# Side-chain swaps in a minibinder for a Mortierellaceae Rap-GAP domain-containing protein

The target is a Rap-GAP domain-containing protein from Mortierellaceae.

Target sequence: MRACQHPDLVKELVHIEERQIVRSHKIGVIHLFSDQTTEQQALANETVSPAFSEFLHWLGDPVRLQGWQGYRGGLDVKGDTTGKESFVASWRSNQIMFHCASLIPFNPRDRQQIERRRFIGNDIVVIVFQEGDGEVDLSTIRSKQTHIVCIVRPQPEHTAYRIAIAAKEGISNFAPFDFPSLFERTRESRDLLLWKLINGERAAYRAEAFANQILRTREALLQEVIERCGGYSELKRYNA

Starting binder: MRRRSSSENRYHILVLGRELATPISNLEFRFLDDDDDDDTFSVLLRNSDTGEVIIITVDDSDRRR

The predicted pose of the binder on its target:
Amino acid sequence: MRACQHPDLVKELVHIEERQIVRSHKIGVIHLFSDQTTEQQALANETVSPAFSEFLHWLGDPVRLQGWQGYRGGLDVKGDTTGKESFVASWRSNQIMFHCASLIPFNPRDRQQIERRRFIGNDIVVIVFQEGDGEVDLSTIRSKQTHIVCIVRPQPEHTAYRIAIAAKEGISNFAPFDFPSLFERTRESRDLLLWKLINGERAAYRAEAFANQILRTREALLQEVIERCGGYSELKRYNA
Amino acid sequence: MRRRSSSENRYHILVLGRELATPISNLEFRFLDDDDDDDTFSVLLRNSDTGEVIIITVDDSDRRR
């Protein structure tokens, strides 16, 4: 950035920072039935179990997408092409639109469910609701955008969830640090979870930006070595 | 041949707001309940390529509500 001698520079920088505060969030939600362990299985589900429905109603509020006037997270609010309903939440001026894969239309002609993957695969935070005892296979979540995976297991016949968060390497722990593993179905516990996930998304953005700076520095250093060791190189290609 | 790179999708687990293990590639995750008991539970972390397993017991009894 070039230095600016304009008298209002500080004011302009404050405006830029204020505009960078993210207050609208999209979060993926996928459902693993008792015998499922993979993202592909979750994306192929055509129904919502009673336990998953109960979880969604604790997590957020159901809304009719057609005519929805809040943050839509890329969902269709006019013609139902991404489903008729989804769930939303708000916490301290943050708006969240959940991308509930099971509520995005299933395409029986598409084994990959590309339309569902288009939403889930662009979410930095994905919630995995696991009804069963299987081992959730995080390696099947292949999108490079996914950085935070929130694994939720309902406790049998209880009003509580066991929750763990998996974060990609490079993402440091983030507030709130006093974060339980057992969540009773209260508004307060829901808000605590949302706070944690929103901060996880922000931590992922910071980690990605830092990683990009390191790559640019390494490219510059490599270019300098090549020039000192034998002359110009056309090796400098953009890898991103 | 493009292997599903273990270095691209390494995860570490956060429970109680603390990291439970170093990042694990090809991670399979399972809650090992539990828990008749108060606030203790265990988690199983598996690297599906090597078969290595780590089991961590978590004591949630001191958390404030």

All structures here are computer models, and their binding effects are predicted rather than measured.

## Round 1: H12Y and L27Y

After H12Y and L27Y, the predicted affinity is lower than that of the parent, the best design so far. Binder H12 and L27 pair backbone to backbone with target A167 and L138, and H12 also hydrogen-bonds to the backbone of target I171. The variant has no reliable placement, perhaps because tyrosine crowds these strand pairings. The starting design remains the parent.

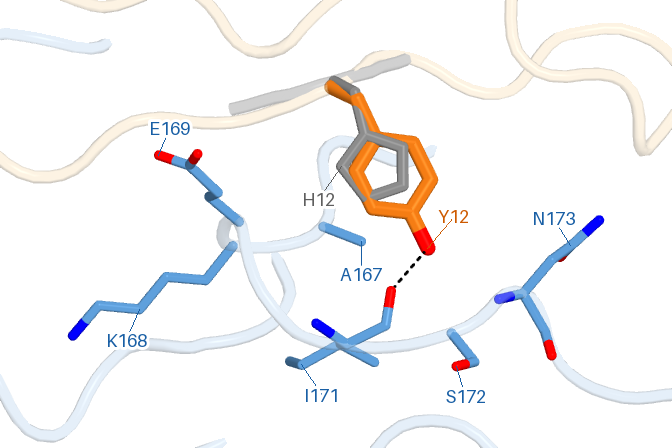
Binder H12Y near target A167, E169 and I171, with the old side chain gray, the new one orange and target residues blue. Each close-up shows one of several predicted models, with close polar atoms joined by dashes; the text counts only contacts that most of the models share.

## Round 2: P23R and D60Q

The predicted effect of P23R and D60Q on binding is strongly negative. In the parent, loop residue P23 rests against target E169, and helical D60 grazes target S181. The variant cannot be positioned with confidence. Losing proline's rigidity or aspartate's charge could be responsible, and both swaps are dropped.

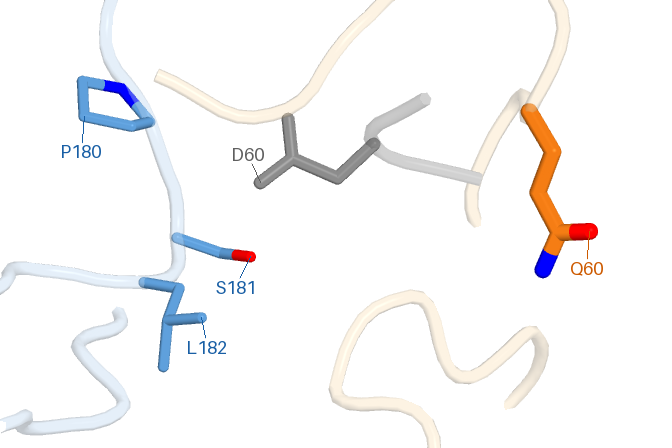
Binder D60Q, overlaid on the parent's pose, near target P180, S181 and L182.

## Round 3: Y11W and S48K

With Y11W and S48K, modelled binding improves relative to the parent. On the binder's first strand, W11 keeps the tyrosine's contacts with target L138, V149 and A166 to K168, and also reaches target H147. Loop position 48, previously without a steady partner, forms a salt bridge to target D137. A broader ring over a largely nonpolar patch and a complementary charge could each help. This variant becomes the parent.

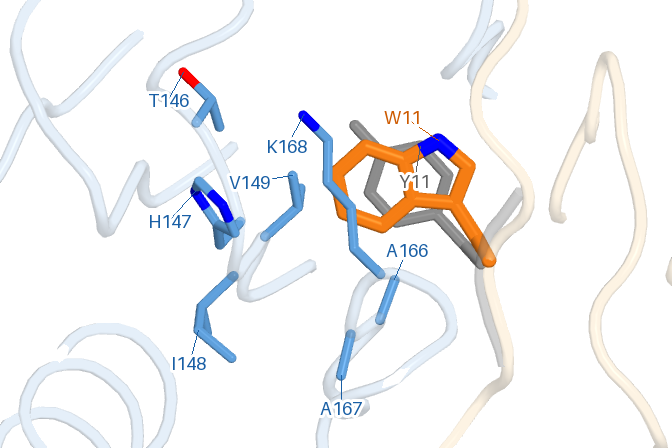
Binder Y11W near target H147, V149, A166, A167 and K168.

## Round 4: N26R and R63W

Together, N26R and R63W are a large predicted loss for binding. Binder N26 only brushes target S139, while helical R63 lies against target P180. No dependable complex emerges. Tryptophan may suit the area around target D178 less well than a flexible cation, but N26R could equally be the cause. The parent stands.

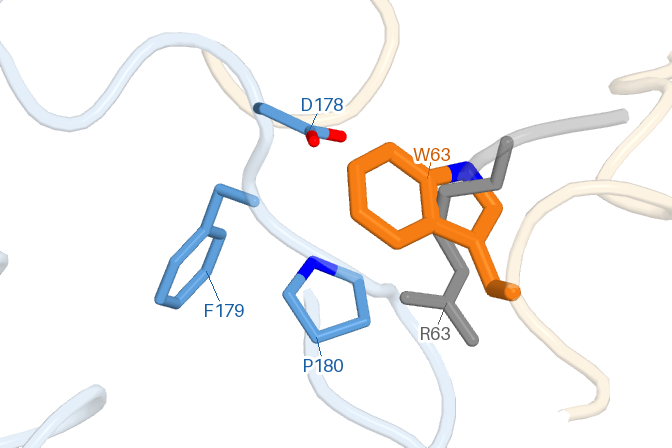
Binder R63W, overlaid on the parent's pose, near target D178, F179 and P180.

## Round 5: L14I, D38P and T40K

L14I, D38P and T40K are expected to strengthen binding greatly. Binder I14 keeps leucine's backbone pairing with target I165 and its contacts with target N173 and F174. In a loop, binder 38 goes from skimming target R162 to hydrogen-bonding it through the backbone and touching target H158. Binder K40 gains only a faint contact with that arginine.

Elsewhere, binder D33 gains bonds to target Q155 and R162, and binder R30 forms a salt bridge to target D133. Proline may organize the acidic loop, and isoleucine generally favors strands. All three swaps enter the parent.

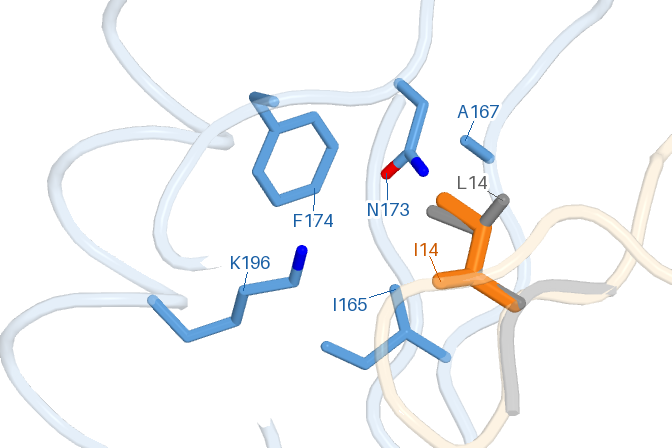
Binder L14I near target I165, N173 and F174.

## Round 6: G17Y, L44F and R46K

After G17Y, L44F and R46K, the predicted affinity is much lower. In the parent, the G17 backbone hydrogen-bonds to target N173. On the binder's third strand, L44 lightly contacts target E135 and R46 forms a salt bridge with it. The variant's placement is uncertain, possibly because the loop needs glycine's small size or flexibility. None is kept.

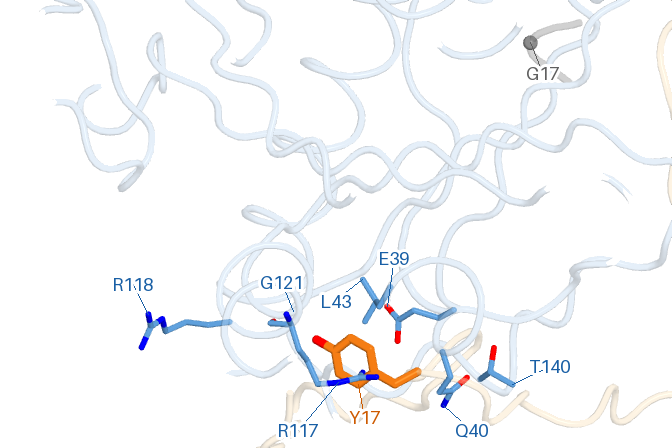
Binder G17Y, overlaid on the parent's pose, with target E39, Q40, R117 and R118.

## Round 7: R30W and R46K

The computed effect of R30W and R46K on binding is sharply negative. Binder R30, on the second strand, forms a salt bridge with target D133, as binder R46 does with target E135. Tryptophan removes a positive charge beside this acidic loop and lysine shortens the reach of another, which may explain why no convincing complex forms. The parent is retained.

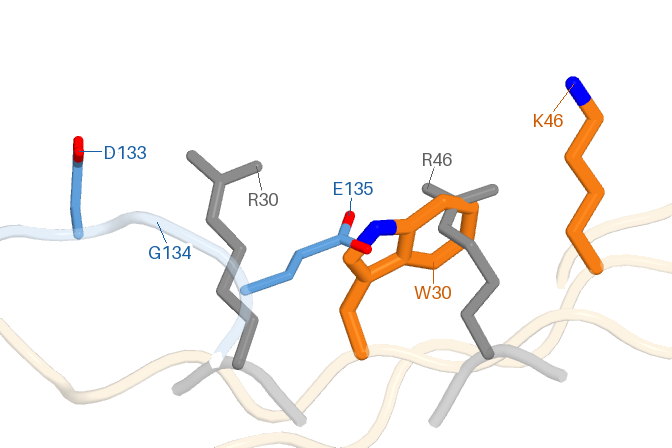
Binder R30W and R46K, overlaid on the parent's pose, near target D133, G134 and E135.

## Round 8: L16V and K40Y

With L16V and K40Y, modelled binding deteriorates markedly. Loop residue L16 of the binder sits against target P180 and S181, which the shorter valine hardly reaches. Binder Y40 loses lysine's faint contact with target R162, and the bonds gained by binder R30 and D33 in round 5 disappear. Poorer packing and a disturbed polar network may both contribute. The swaps are discarded.

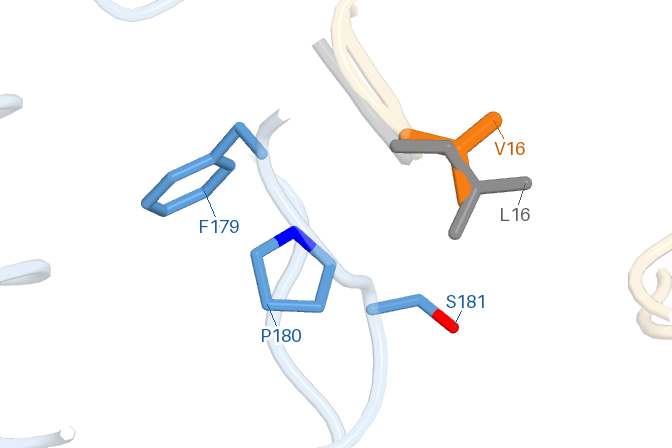
Binder L16V near target F179, P180 and S181.

## Round 9: V15A, F31L and L44F

The combination of V15A, F31L and L44F is a major predicted loss for binding. Binder V15 touches target A164, binder F31 covers target I151, R153 and R162 to A164, and binder L44 is peripheral. The variant finds no trustworthy position. Shrinking both side chains over A164 plausibly leaves the interface underfilled, though L44F may contribute. The parent is unchanged.

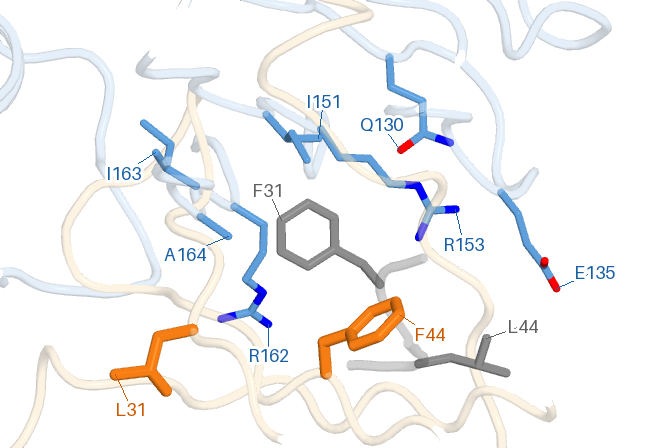
Binder F31L and L44F, overlaid on the parent's pose, with target E135, I151, R153, R162 and A164.

## Round 10: I14L and P38D

I14L and P38D are expected to weaken binding substantially. Binder L14 makes the same contacts as isoleucine, but D38 loses proline's contacts with target H158 and R162, and binder D33 loses its bonds to target Q155 and R162. Because K40 is still present, this reversal suggests that it cannot deliver the round 5 gain alone. The contacts point toward proline without excluding isoleucine, and the parent keeps both.

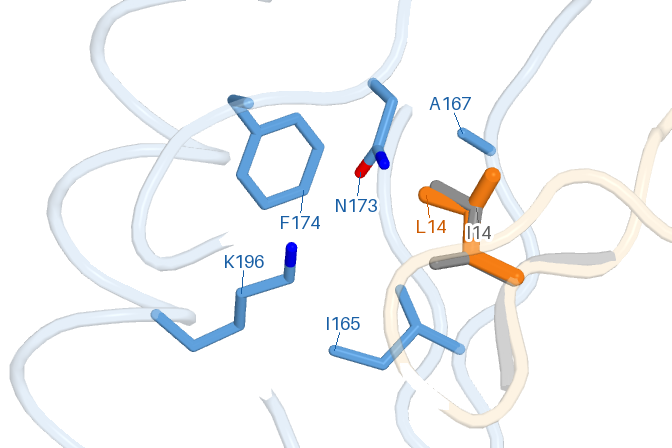
Binder I14L near target I165, N173 and F174.

## Round 11: G17L and E19F

After G17L and E19F, the predicted affinity is far lower. Both positions lie in the binder loop by target N173, which G17 hydrogen-bonds and E19 just reaches. The model cannot place the variant reliably. As in round 6, replacing glycine may distort the loop, though neither round tests this alone. Neither swap is kept.

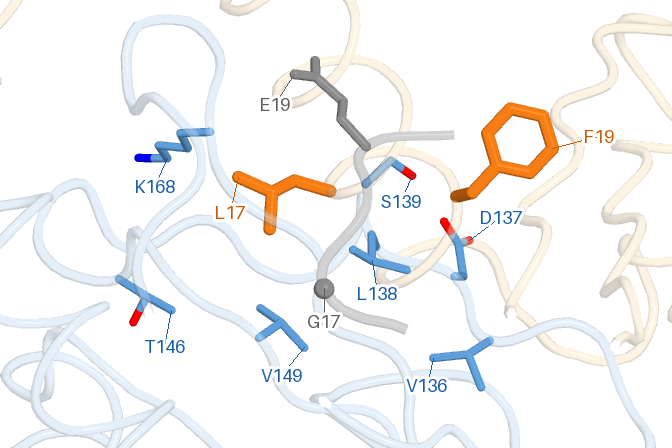
Binder G17L and E19F, overlaid on the parent's pose, with target V136, D137, L138 and S139.

## Round 12: E28V and D60E

The predicted effect of E28V and D60E on binding is positive. On the binder's second strand, E28 holds a negative charge near target E135 and D137; valine contacts both without that repulsion. Binder D60 only skims target P180 and S181, whereas the longer glutamate forms a salt bridge to target R162 and hydrogen-bonds to target S181.

Binder R63 also gains contact with target D178. Together, these changes appear to outweigh the lost salt bridges of binder R30 and D33 to target D133 and R162, and the lost contact of binder P38 with target H158. This variant becomes the parent.

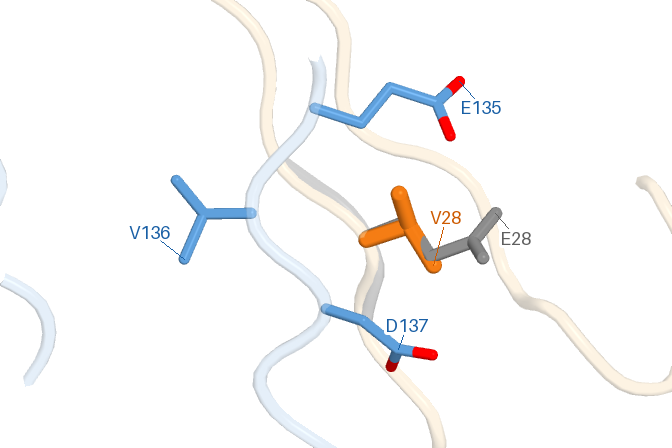
Binder E28V near target E135, V136 and D137.

## Round 13: L16I, E19R and E60F

With L16I, E19R and E60F, modelled binding deteriorates steeply. In the parent, L16 contacts target P180 and S181, and E19 contacts target N173. The variant has no well-defined placement. Phenylalanine cannot reproduce binder E60's polar bonds to target R162 and S181, a likely cost, although the loop swaps may matter too. The parent stays.

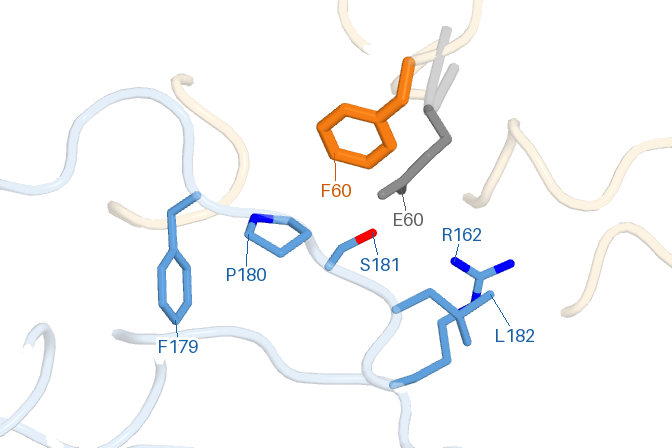
Binder E60F near target R162, P180 and S181.

## Round 14: F31I and R63I

F31I and R63I amount to a large predicted loss for binding. Binder I31 still meets target R153 and R162 but loses the ring's contacts with target I151, I163 and A164. Binder I63 gives up arginine's salt bridge to target D178 and its contacts with target F179 and P180. New contacts elsewhere, including a restored salt bridge from binder D33 to target R162, apparently cannot compensate. Both swaps are dropped.

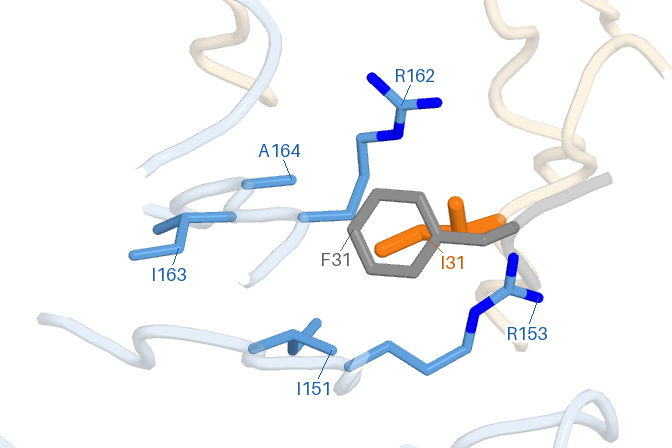
Binder F31I near target I151, R153, R162, I163 and A164.

## Round 15: W11L, L16E and F29H

W11L, L16E and F29H are expected to weaken binding severely. Binder W11 covers the patch around target V149, binder L16 meets target P180, and binder F29 lies on target I151 and A164. Each swap makes a hydrophobic anchor smaller or more polar, which may be why the modelled complex is unreliable. The parent is kept.

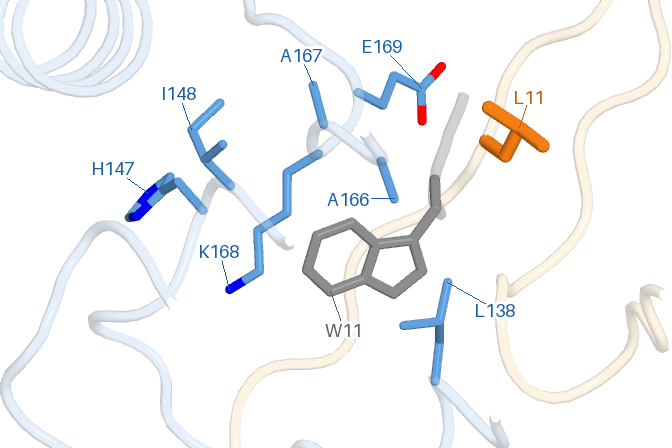
Binder W11L, overlaid on the parent's pose, near target L138, H147, A166 and K168.

## Round 16: E19V and V58F

After E19V and V58F, the predicted affinity is about the same. Binder V19 touches target N173 as glutamate does, and position 58, on the fourth strand, has no steady target contact with either side chain. Small gains and losses elsewhere seem to cancel. The parent is not replaced.

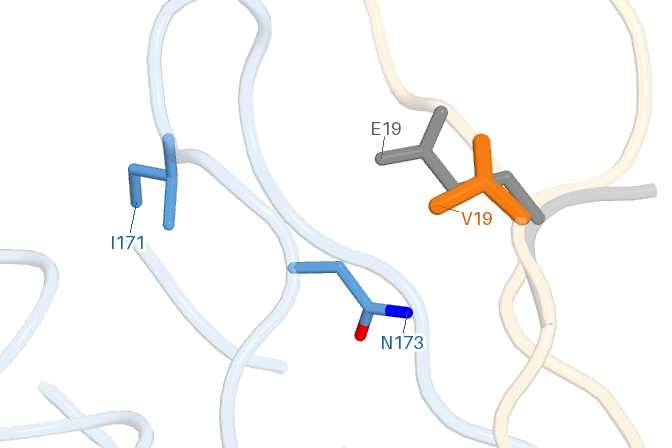
Binder E19V near target I171 and N173.

## Final design

The best design comes from round 12 and carries Y11W, L14I, E28V, D38P, T40K, S48K and D60E. Its interface is modelled with confidence, and it is predicted to bind far better than the start.

Final binder: MRRRSSSENRWHIIVLGRELATPISNLVFRFLDDDDDPDKFSVLLRNKDTGEVIIITVDESDRRR

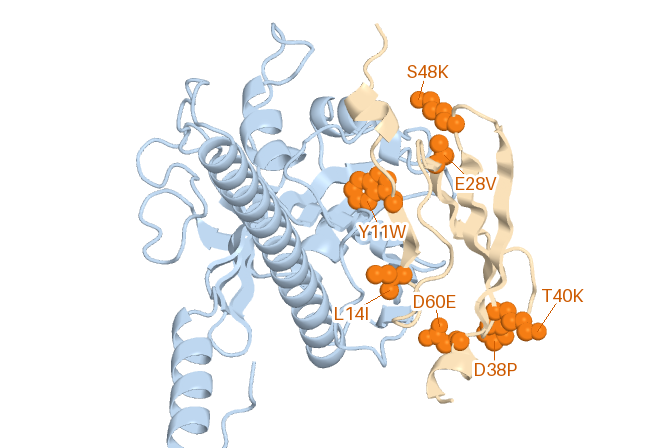
The final complex, with the target pale blue, the binder pale orange and side chains that differ from the start as orange spheres.

## What the target wants

The predictions favor a binder whose strands pair with the target backbone: binder H12 and I14 with target A167 and I165, and binder L27 and F29 with target L138 and V136. Large aromatics at binder 11, 29 and 31 cover the nonpolar surface around target V149, I151 and A164, and binder L16 reaches target P180. Glycine at binder 17 and proline at 38 appear to suit the loops.

Around this core, the models favor complementary charge. Binder R30, R46 and K48 and a neutral V28 face the acidic stretch from target D133 to D137. Binder D33 and E60 meet target R153 and R162, and binder R63 meets target D178.

Because every round combines swaps, these individual preferences are inferences. The predictions argue against shrinking the hydrophobic anchors, adding bulk at binder 17, placing an acid at binder 28, or trading the paired charges for hydrophobic side chains.